# Designing a Minibinder Against Ribosomal Protein uL10

How can a small helical protein cover a surface that mixes greasy side chains, exposed backbone and positive charge? Nonpolar groups favor burial, but polar groups that lose their water need new partners. This was the problem posed by a site on large ribosomal subunit protein uL10 from Synechococcus sp.

Target sequence: MGRTLESKQQIVEELKQLLGEAEMALVLDYQGLSIKEMSDLRTRLQAANGVCKVTKNTLMRRAIDGDSAWSNLDSLLTGTNAFVLVKGDVGGAVKAVQAFQKDTKKSETKGGLFEGKLLSQDEIKAIGDLPSKEALMAQIAGAINAVATKVAVGINEVPSGLARALKQHAESGEG

Starting binder: DEFIKDIFYAMYDTLEDNYPGIVISKEQIDKLYEKFKEIMEKNPEISFAELYEELEKLIEELQ

This is the structural model for those sequences.
């Protein structure tokens, strides 16, 4: 017969564990890709601590059922899907997917979910513009004294255009 | 590899839904999986859409 109920339940539990560790999901159509191209994508994602998981939509629906963090993913569960699940370096993962899609031209991103919210194509692009984990750590280390002092002063003494500018990446001035 | 197995079962489960009444033994499914891997080894550039069509043909031959 096909897969047993026990085997399908195991897949659902694996999906729940992956979702519990992930911060973001991207949903891609993979039907135009080859195994060679999928292996390339998986290799590109390793640097961003991303995994690519292929599963039937009905099993993914069971994995997200009753999970408020992931339930909105349901609206993307049509057609043939690969799921890019990312812990930590969401910007790096989006960059990797976008570079892969530019190189192959055989796959499109159908959408994504981040912090419980469905992502528009513009929002996905904006996430791809985030610094890498290493670049972000370098920015924090280099700016800790200056940024922490300015943010603490601005937050405690609100309203301040400087505090908002620092929130939006260092525009000084009145907002 | 587990990733290739995941893809195979996603496709097989879809085929089973599309062809109600298919009765395939565990041994036949295992042979289909081996054939799935063989097709990809012989043609690494085959798309998954094309590979799904090859699986359809193999299942029809078992009926």
């Amino acid at each position: 017969m096909g897969r047993t109920l026990e085997s399908k339940q195991q897949i659902v539990e694996e999906l729940k564990q992956l979702l519990g560790e992930a911060e973001m999901a991207l949903v891609l159509d993979y039907q135009g890709l080859s195994i060679k191209e999928m292996s390339d994508l998986r290799t590109r994602l390793q640097a961003a601590n991303g995994v690519c998981k292929v599963t039937k939509n009905t099993l993914m629906r069971r994995a997200i059922d009753g999970d408020s963090a992931w339930s909105n993913l349901d609206s993307l569960l049509t057609g043939t899907n690969a799921f890019v699940l990312v812990k930590g370096d969401v910007g790096g993962a989006v960059k990797a997917v976008q570079a892969f899609q530019k190189d192959t031209k055989k796959s499109e991103t159908k959408g994504g979910l981040f912090e419980g919210k469905l992502l528009s194509q513009d929002e996905i692009k904006a996430i791809g513009d985030l610094p890498s984990k290493e670049a972000l750590m370098a920015q924090i280390a280099g700016a800790i004294n200056a940024v922490a002092t300015k943010v603490a002063v601005g937050i405690n003494e609100v309203p301040s255009g400087l505090a908002r500018a620092l929130k939006q990446h260092a525009e000084s001035g009145e907002g | 590899d587990e990733f290739i197995k995941d893809i195979f079962y996603a496709m097989y489960d879809t085929l089973e839904d599309n062809y109600p009444g298919i009765v395939i033994s565990k041994e036949q499914i295992d042979k289909l999986y081996e054939k799935f891997k063989e097709i990809m080894e012989k043609n690494p550039e085959i798309s998954f859409a094309e590979l799904y069509e090859e699986l359809e043909k193999l299942i029809e031959e078992l009926q």

Every structure and binding outcome described here was computed, not measured.

The 63-residue binder had three helices. Its first helix lay against target residues including Met38, Arg42 and Val54, while its third began beside the target's Tyr30 to Ile35 stretch. Each variant was compared with the parent sequence, meaning the best design up to that point.

## I4L and S47L

With I4L and S47L, the binder was less likely to bind, by the model. In helix 1, Leu4 kept the old contact with target Ile35. The binder's loop residue Ser47 had rested against target Gly32, whereas Leu47 only grazed that region, perhaps because a bulky side chain fitted it poorly. The starting design remained the parent sequence.

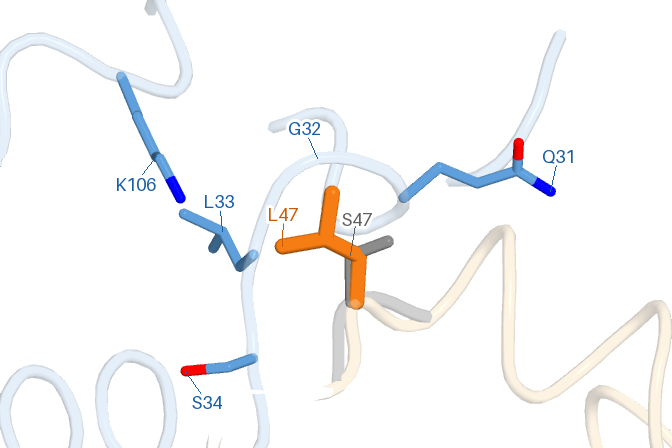
S47L near target Gln31 to Ser34 and Lys106, with the old side chain gray, the new one orange and target residues blue. Dashes in these pictures mark polar contacts in a single prediction; some don't hold up in repeat predictions, and the text doesn't count them.

## D1N and I46M

D1N with I46M made binding more likely in the model. Binder position 1 had no lasting contact before or after. In the loop preceding helix 3, Ile46 had only brushed the target, but Met46 formed a backbone hydrogen bond with target Ile35. Binder Pro44 also gained backbone bonds to target Ile35 and Lys36, and binder Ile7 reached target Tyr30.

Unbranched methionine may have let the loop settle, although neither mutation was tested alone. Both were carried forward.

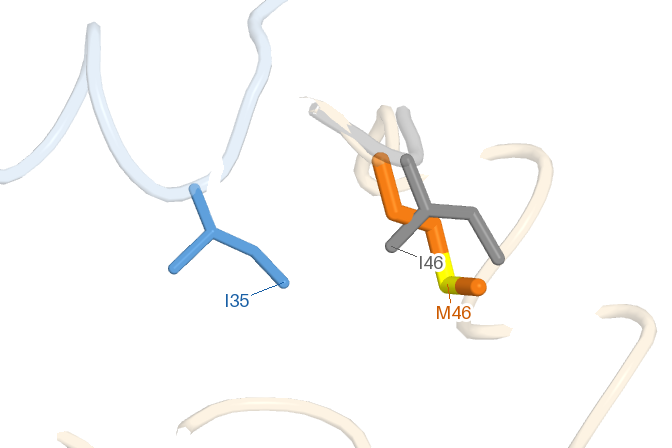
I46M beside target Ile35.

## F3M and D13E

The variant carrying F3M and D13E was predicted to be less likely to bind. In helix 1, Phe3 had touched target Met38, Arg42 and Val54. Met3 gave up Val54 for Ile35 and Ser39, suggesting that a flexible chain sat differently from a flat ring. Binder Glu13 preserved the aspartate's interactions with target Arg3 and Lys56. Neither mutation was kept.

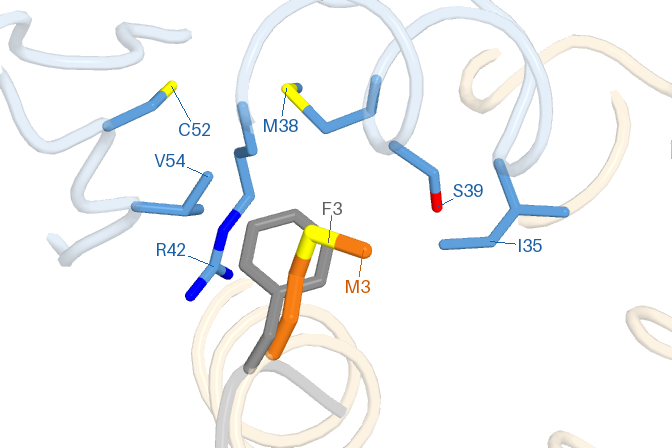
F3M among target Ile35, Met38, Ser39, Arg42 and Val54.

## F48L and A49P

Modelled binding became far less likely with F48L and A49P, at the start of helix 3. Binder Phe48 had spread across target Tyr30, Gln31, Leu33, Ser34, Ile35 and Met38. Leu48 covered less of this surface, and both mutated positions lost their backbone hydrogen bonds to target Gln31. Proline has no amide hydrogen to donate, which plausibly explained the missing bond at position 49. The pair was discarded.

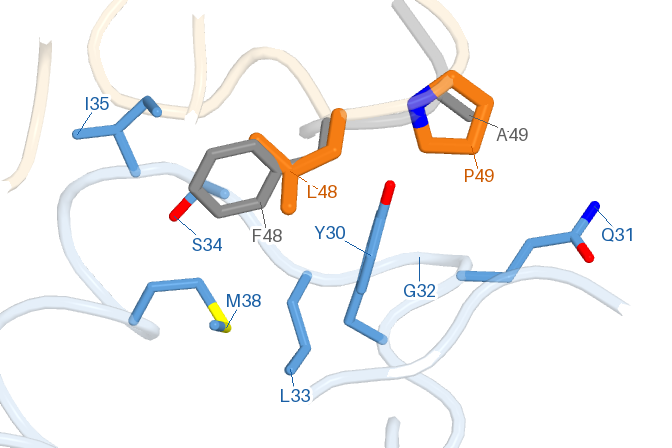
F48L and A49P against target Tyr30 to Ile35 and Met38.

## K5L and F48L

Combining K5L with F48L left the binder far less likely to bind, by the model. Position 5, in helix 1, stayed off the target. Binder Leu48 lost target Gln31 and Ser34, while binder Phe3 and Ile7 lost target Val54 and Tyr30, respectively. Removing the ring may therefore have disturbed neighboring contacts too. The parent sequence stood.

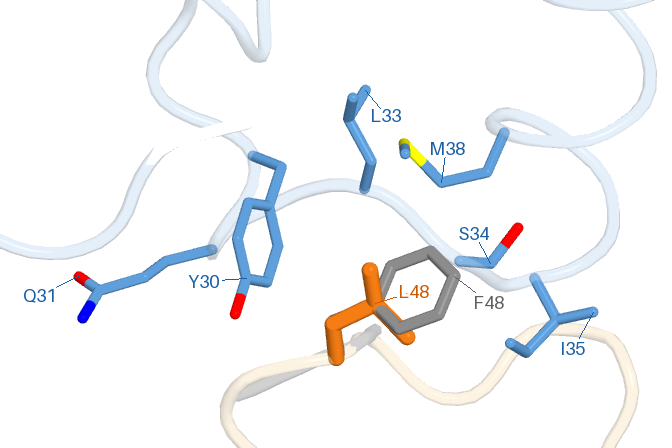
F48L beside target Tyr30, Gln31, Ser34 and Met38.

## F3Q and F48N

For F3Q with F48N, the model judged binding far less likely. It could not place the binder reliably, so no new contacts could be read. Both phenylalanines had touched target Met38 and its nonpolar neighbors, where polar amides would probably be costly to bury. The variant was dropped.

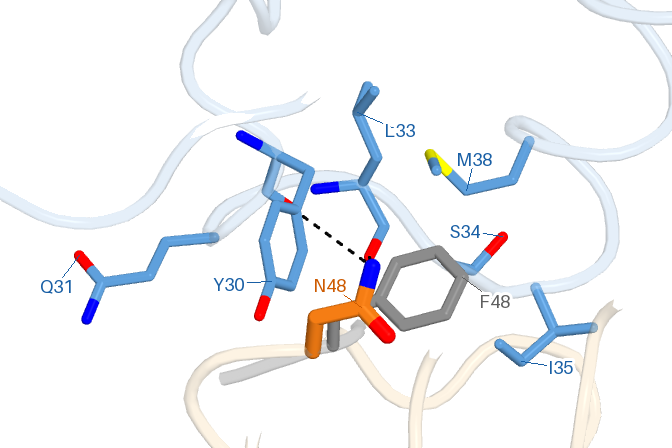
F48N with target Tyr30, Leu33, Ile35 and Met38.

## A10Y and E45L

A10Y and E45L together were computed to make binding far less likely. In helix 1, Ala10 had touched target Thr55, and Tyr10 reached Tyr30, Val54 and Lys56 as well. However, binder Ile7 lost target Tyr30 and binder Asp13 lost its salt bridge to target Arg3, possibly through crowding. In the binder's loop, uncharged Leu45 could not keep the salt bridge to target Lys36. Both mutations were set aside.

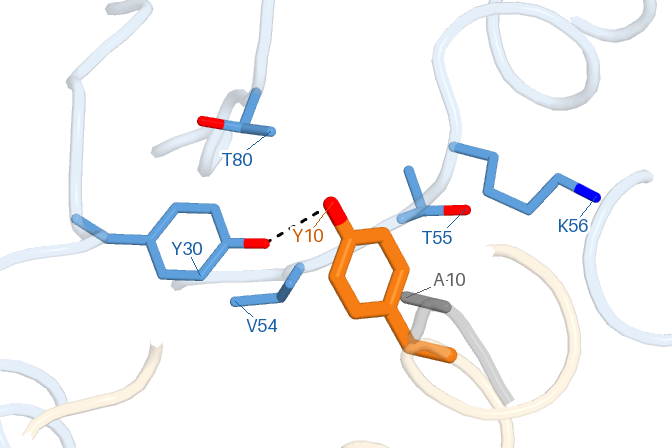
A10Y near target Tyr30, Val54, Thr55 and Lys56.

## I29V and Y33E

The helix 2 mutations I29V and Y33E gave a variant less likely to bind, by the model. Binder Val29 still touched target Gly2, and binder position 33 remained away from the interface. Elsewhere, the binder's loop lost its backbone bonds to target Ile35. Contacts at the mutated positions did not explain the result, and the parent sequence was retained.

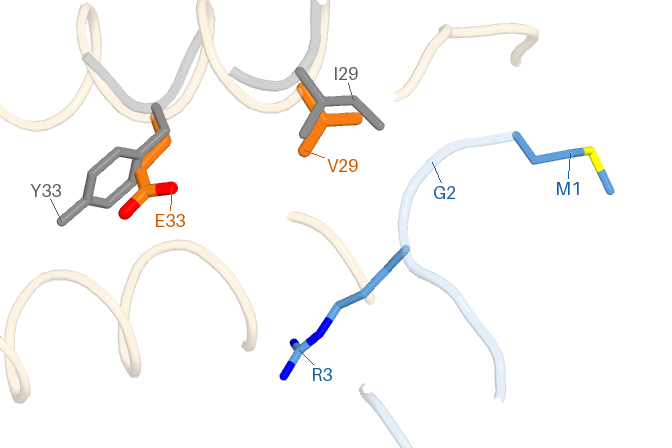
I29V and Y33E with target Met1, Gly2 and Arg3.

## F3I and P44W

Binding was less likely, in the prediction, after F3I and P44W. Binder Ile3 touched target Ser39 and Arg42 but lost Met38 and Val54, so the branched chain seemed a poor substitute for the ring. Binder Trp44 leaned against target Ile35 and Lys36, yet the loop's backbone bonds to Ile35 disappeared. Neither mutation went forward.

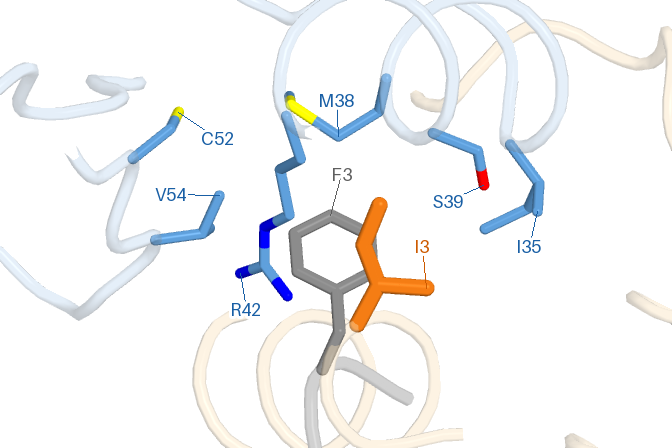
F3I among target Met38, Ser39, Arg42 and Val54.

## T14G and F48I

The model rated the variant with T14G and F48I less likely to bind. Binder position 14 only skimmed target Lys56 in either form, though glycine generally destabilizes helices. Binder Ile48 kept the backbone bonds to target Gln31 and Leu33 but lost contact with Ser34, and binder Ile7 slipped from target Tyr30. The parent sequence was unchanged.

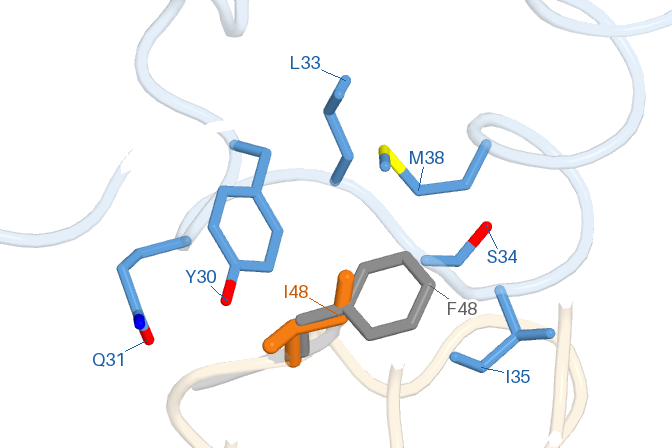
F48I against target Tyr30, Gln31, Leu33 and Ser34.

## M46Q and F48L

M46Q paired with F48L was less likely to bind, by the model. Binder Gln46 lost the backbone bond to target Ile35, and Leu48 again lost target Gln31. The setback was smaller than in the earlier F48L variants, so its size apparently depended on the accompanying mutation. This pair was also rejected.

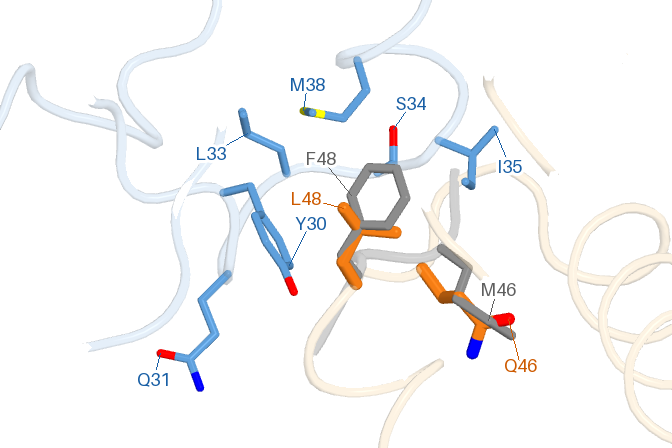
F48L and M46Q beside target Gln31, Leu33, Ser34 and Ile35.

## T14W and L51F

Introducing T14W and L51F made predicted binding far less likely. Binder Thr14 and Leu51, in helices 1 and 3, had lightly touched target Lys56 and Ile35, respectively. Neither aromatic replacement found a stable contact, and the binder's loop lost its backbone bonds to target Ile35. The extra bulk may have distorted the helical bundle. Neither was adopted.

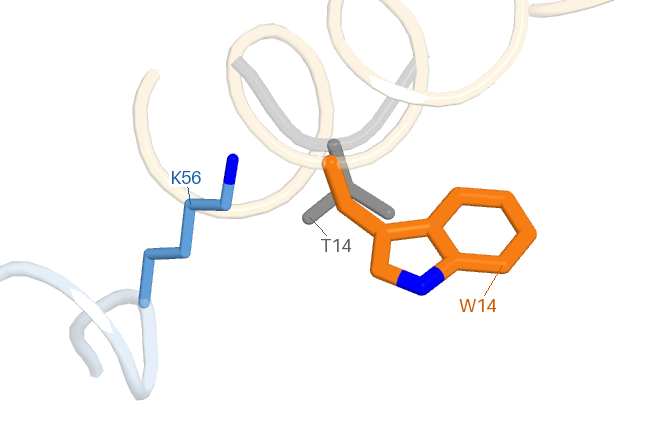
T14W with target Lys56.

## E45D and M46K

With the loop mutations E45D and M46K, the computed chance of binding fell. Binder Asp45 kept the negative charge but lost the salt bridge to target Lys36, probably for lack of reach. Binder Lys46 lost the backbone bond to target Ile35, as glutamine had. The parent sequence stayed in place.

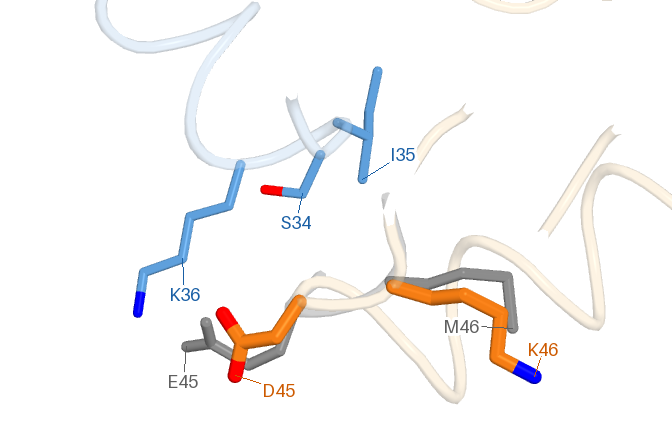
M46K and E45D near target Ser34, Ile35 and Lys36.

## Y9W and A10V

Y9W with A10V gave a variant more likely to bind, by the model. In helix 1, Trp9 lay against target Arg3 as tyrosine had, and its broader ring may have suited the flat, charged end of arginine. Binder Val10 kept target Thr55 and added Val54, apparently filling space without the crowding suspected for Tyr10. Binder Asp13 did lose a hydrogen bond to the backbone of target Lys56.

The benefit could not be assigned to either mutation alone. Both entered the parent sequence.

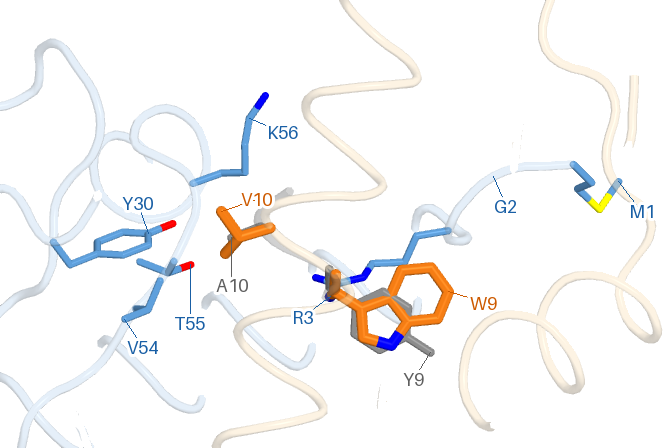
A10V and Y9W beside target Arg3, Val54 and Thr55.

## D6T and Y12T

According to the model, D6T and Y12T left the binder less likely to bind. In helix 1, neutral Thr6 gave up the salt bridge to target Lys53. Binder Thr12 touched target Met1, where tyrosine had only brushed Gly2. Binder Asp13 traded its salt bridge with target Arg3 for others with Lys8 and Lys56, which seemingly did not compensate. The mutations were not kept.

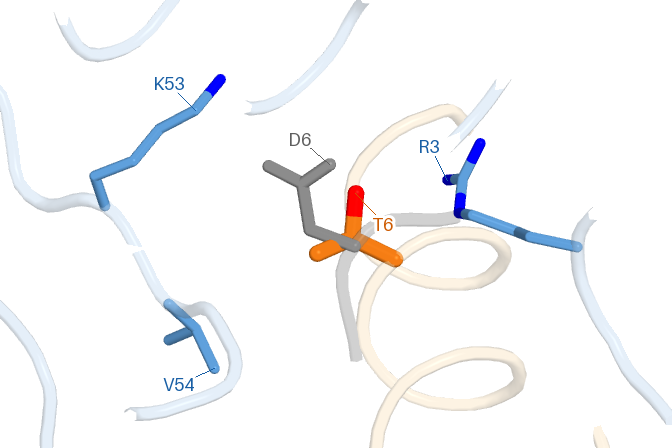
D6T near target Arg3, Lys53 and Val54.

## P44W and F48W

P44W combined with F48W was predicted to be far less likely to bind. No dependable arrangement of the complex emerged. Tryptophan may have been too large for the surface that binder Phe48 covered, but P44W removed a proline from the hydrogen-bonded loop and could have shared the blame. The parent sequence was retained.

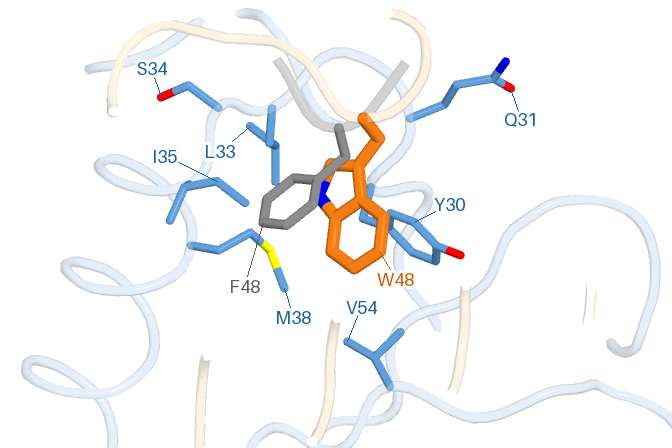
F48W with target Tyr30, Leu33, Ile35, Met38 and Val54.

## The final design

The best design carried D1N, Y9W, A10V and I46M. By the model, it was far more likely to bind than the starting design, and its interface was predicted with confidence.

Final binder: NEFIKDIFWVMYDTLEDNYPGIVISKEQIDKLYEKFKEIMEKNPEMSFAELYEELEKLIEELQ

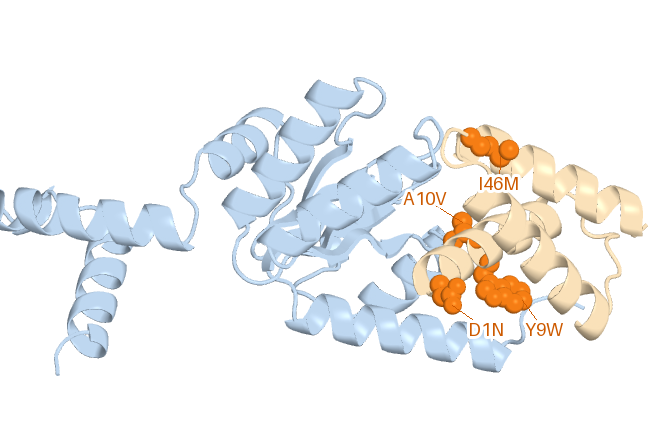
The final complex, with the target pale blue, the binder pale orange and side chains that differ from the start as orange spheres.

## What this target wants from a binder

The predictions favored phenylalanine at binder positions 3 and 48, flanking target Met38. Every variant replacing either fared worse, although each also carried a second mutation. Nonpolar Ile7 and Val10 extended this patch over target Tyr30, Val54 and Thr55, with Trp9 against target Arg3.

The favored design also paired backbone with backbone. Binder Pro44 and Met46 bonded to target Ile35, while binder Phe48 and Ala49 bonded to target Leu33 and Gln31, respectively. Around these contacts, the model preferred acids able to reach the target's bases: binder Asp6 to Lys53, Asp13 to Arg3, Asp17 to Lys56 and Glu45 to Lys36.

The paired results argued against proline at binder position 49, polar residues at 46, shortening or neutralizing Glu45, and bulky replacements at 14, 44, 47 and 51. At position 10, the predictions favored a modest nonpolar side chain over a large aromatic ring.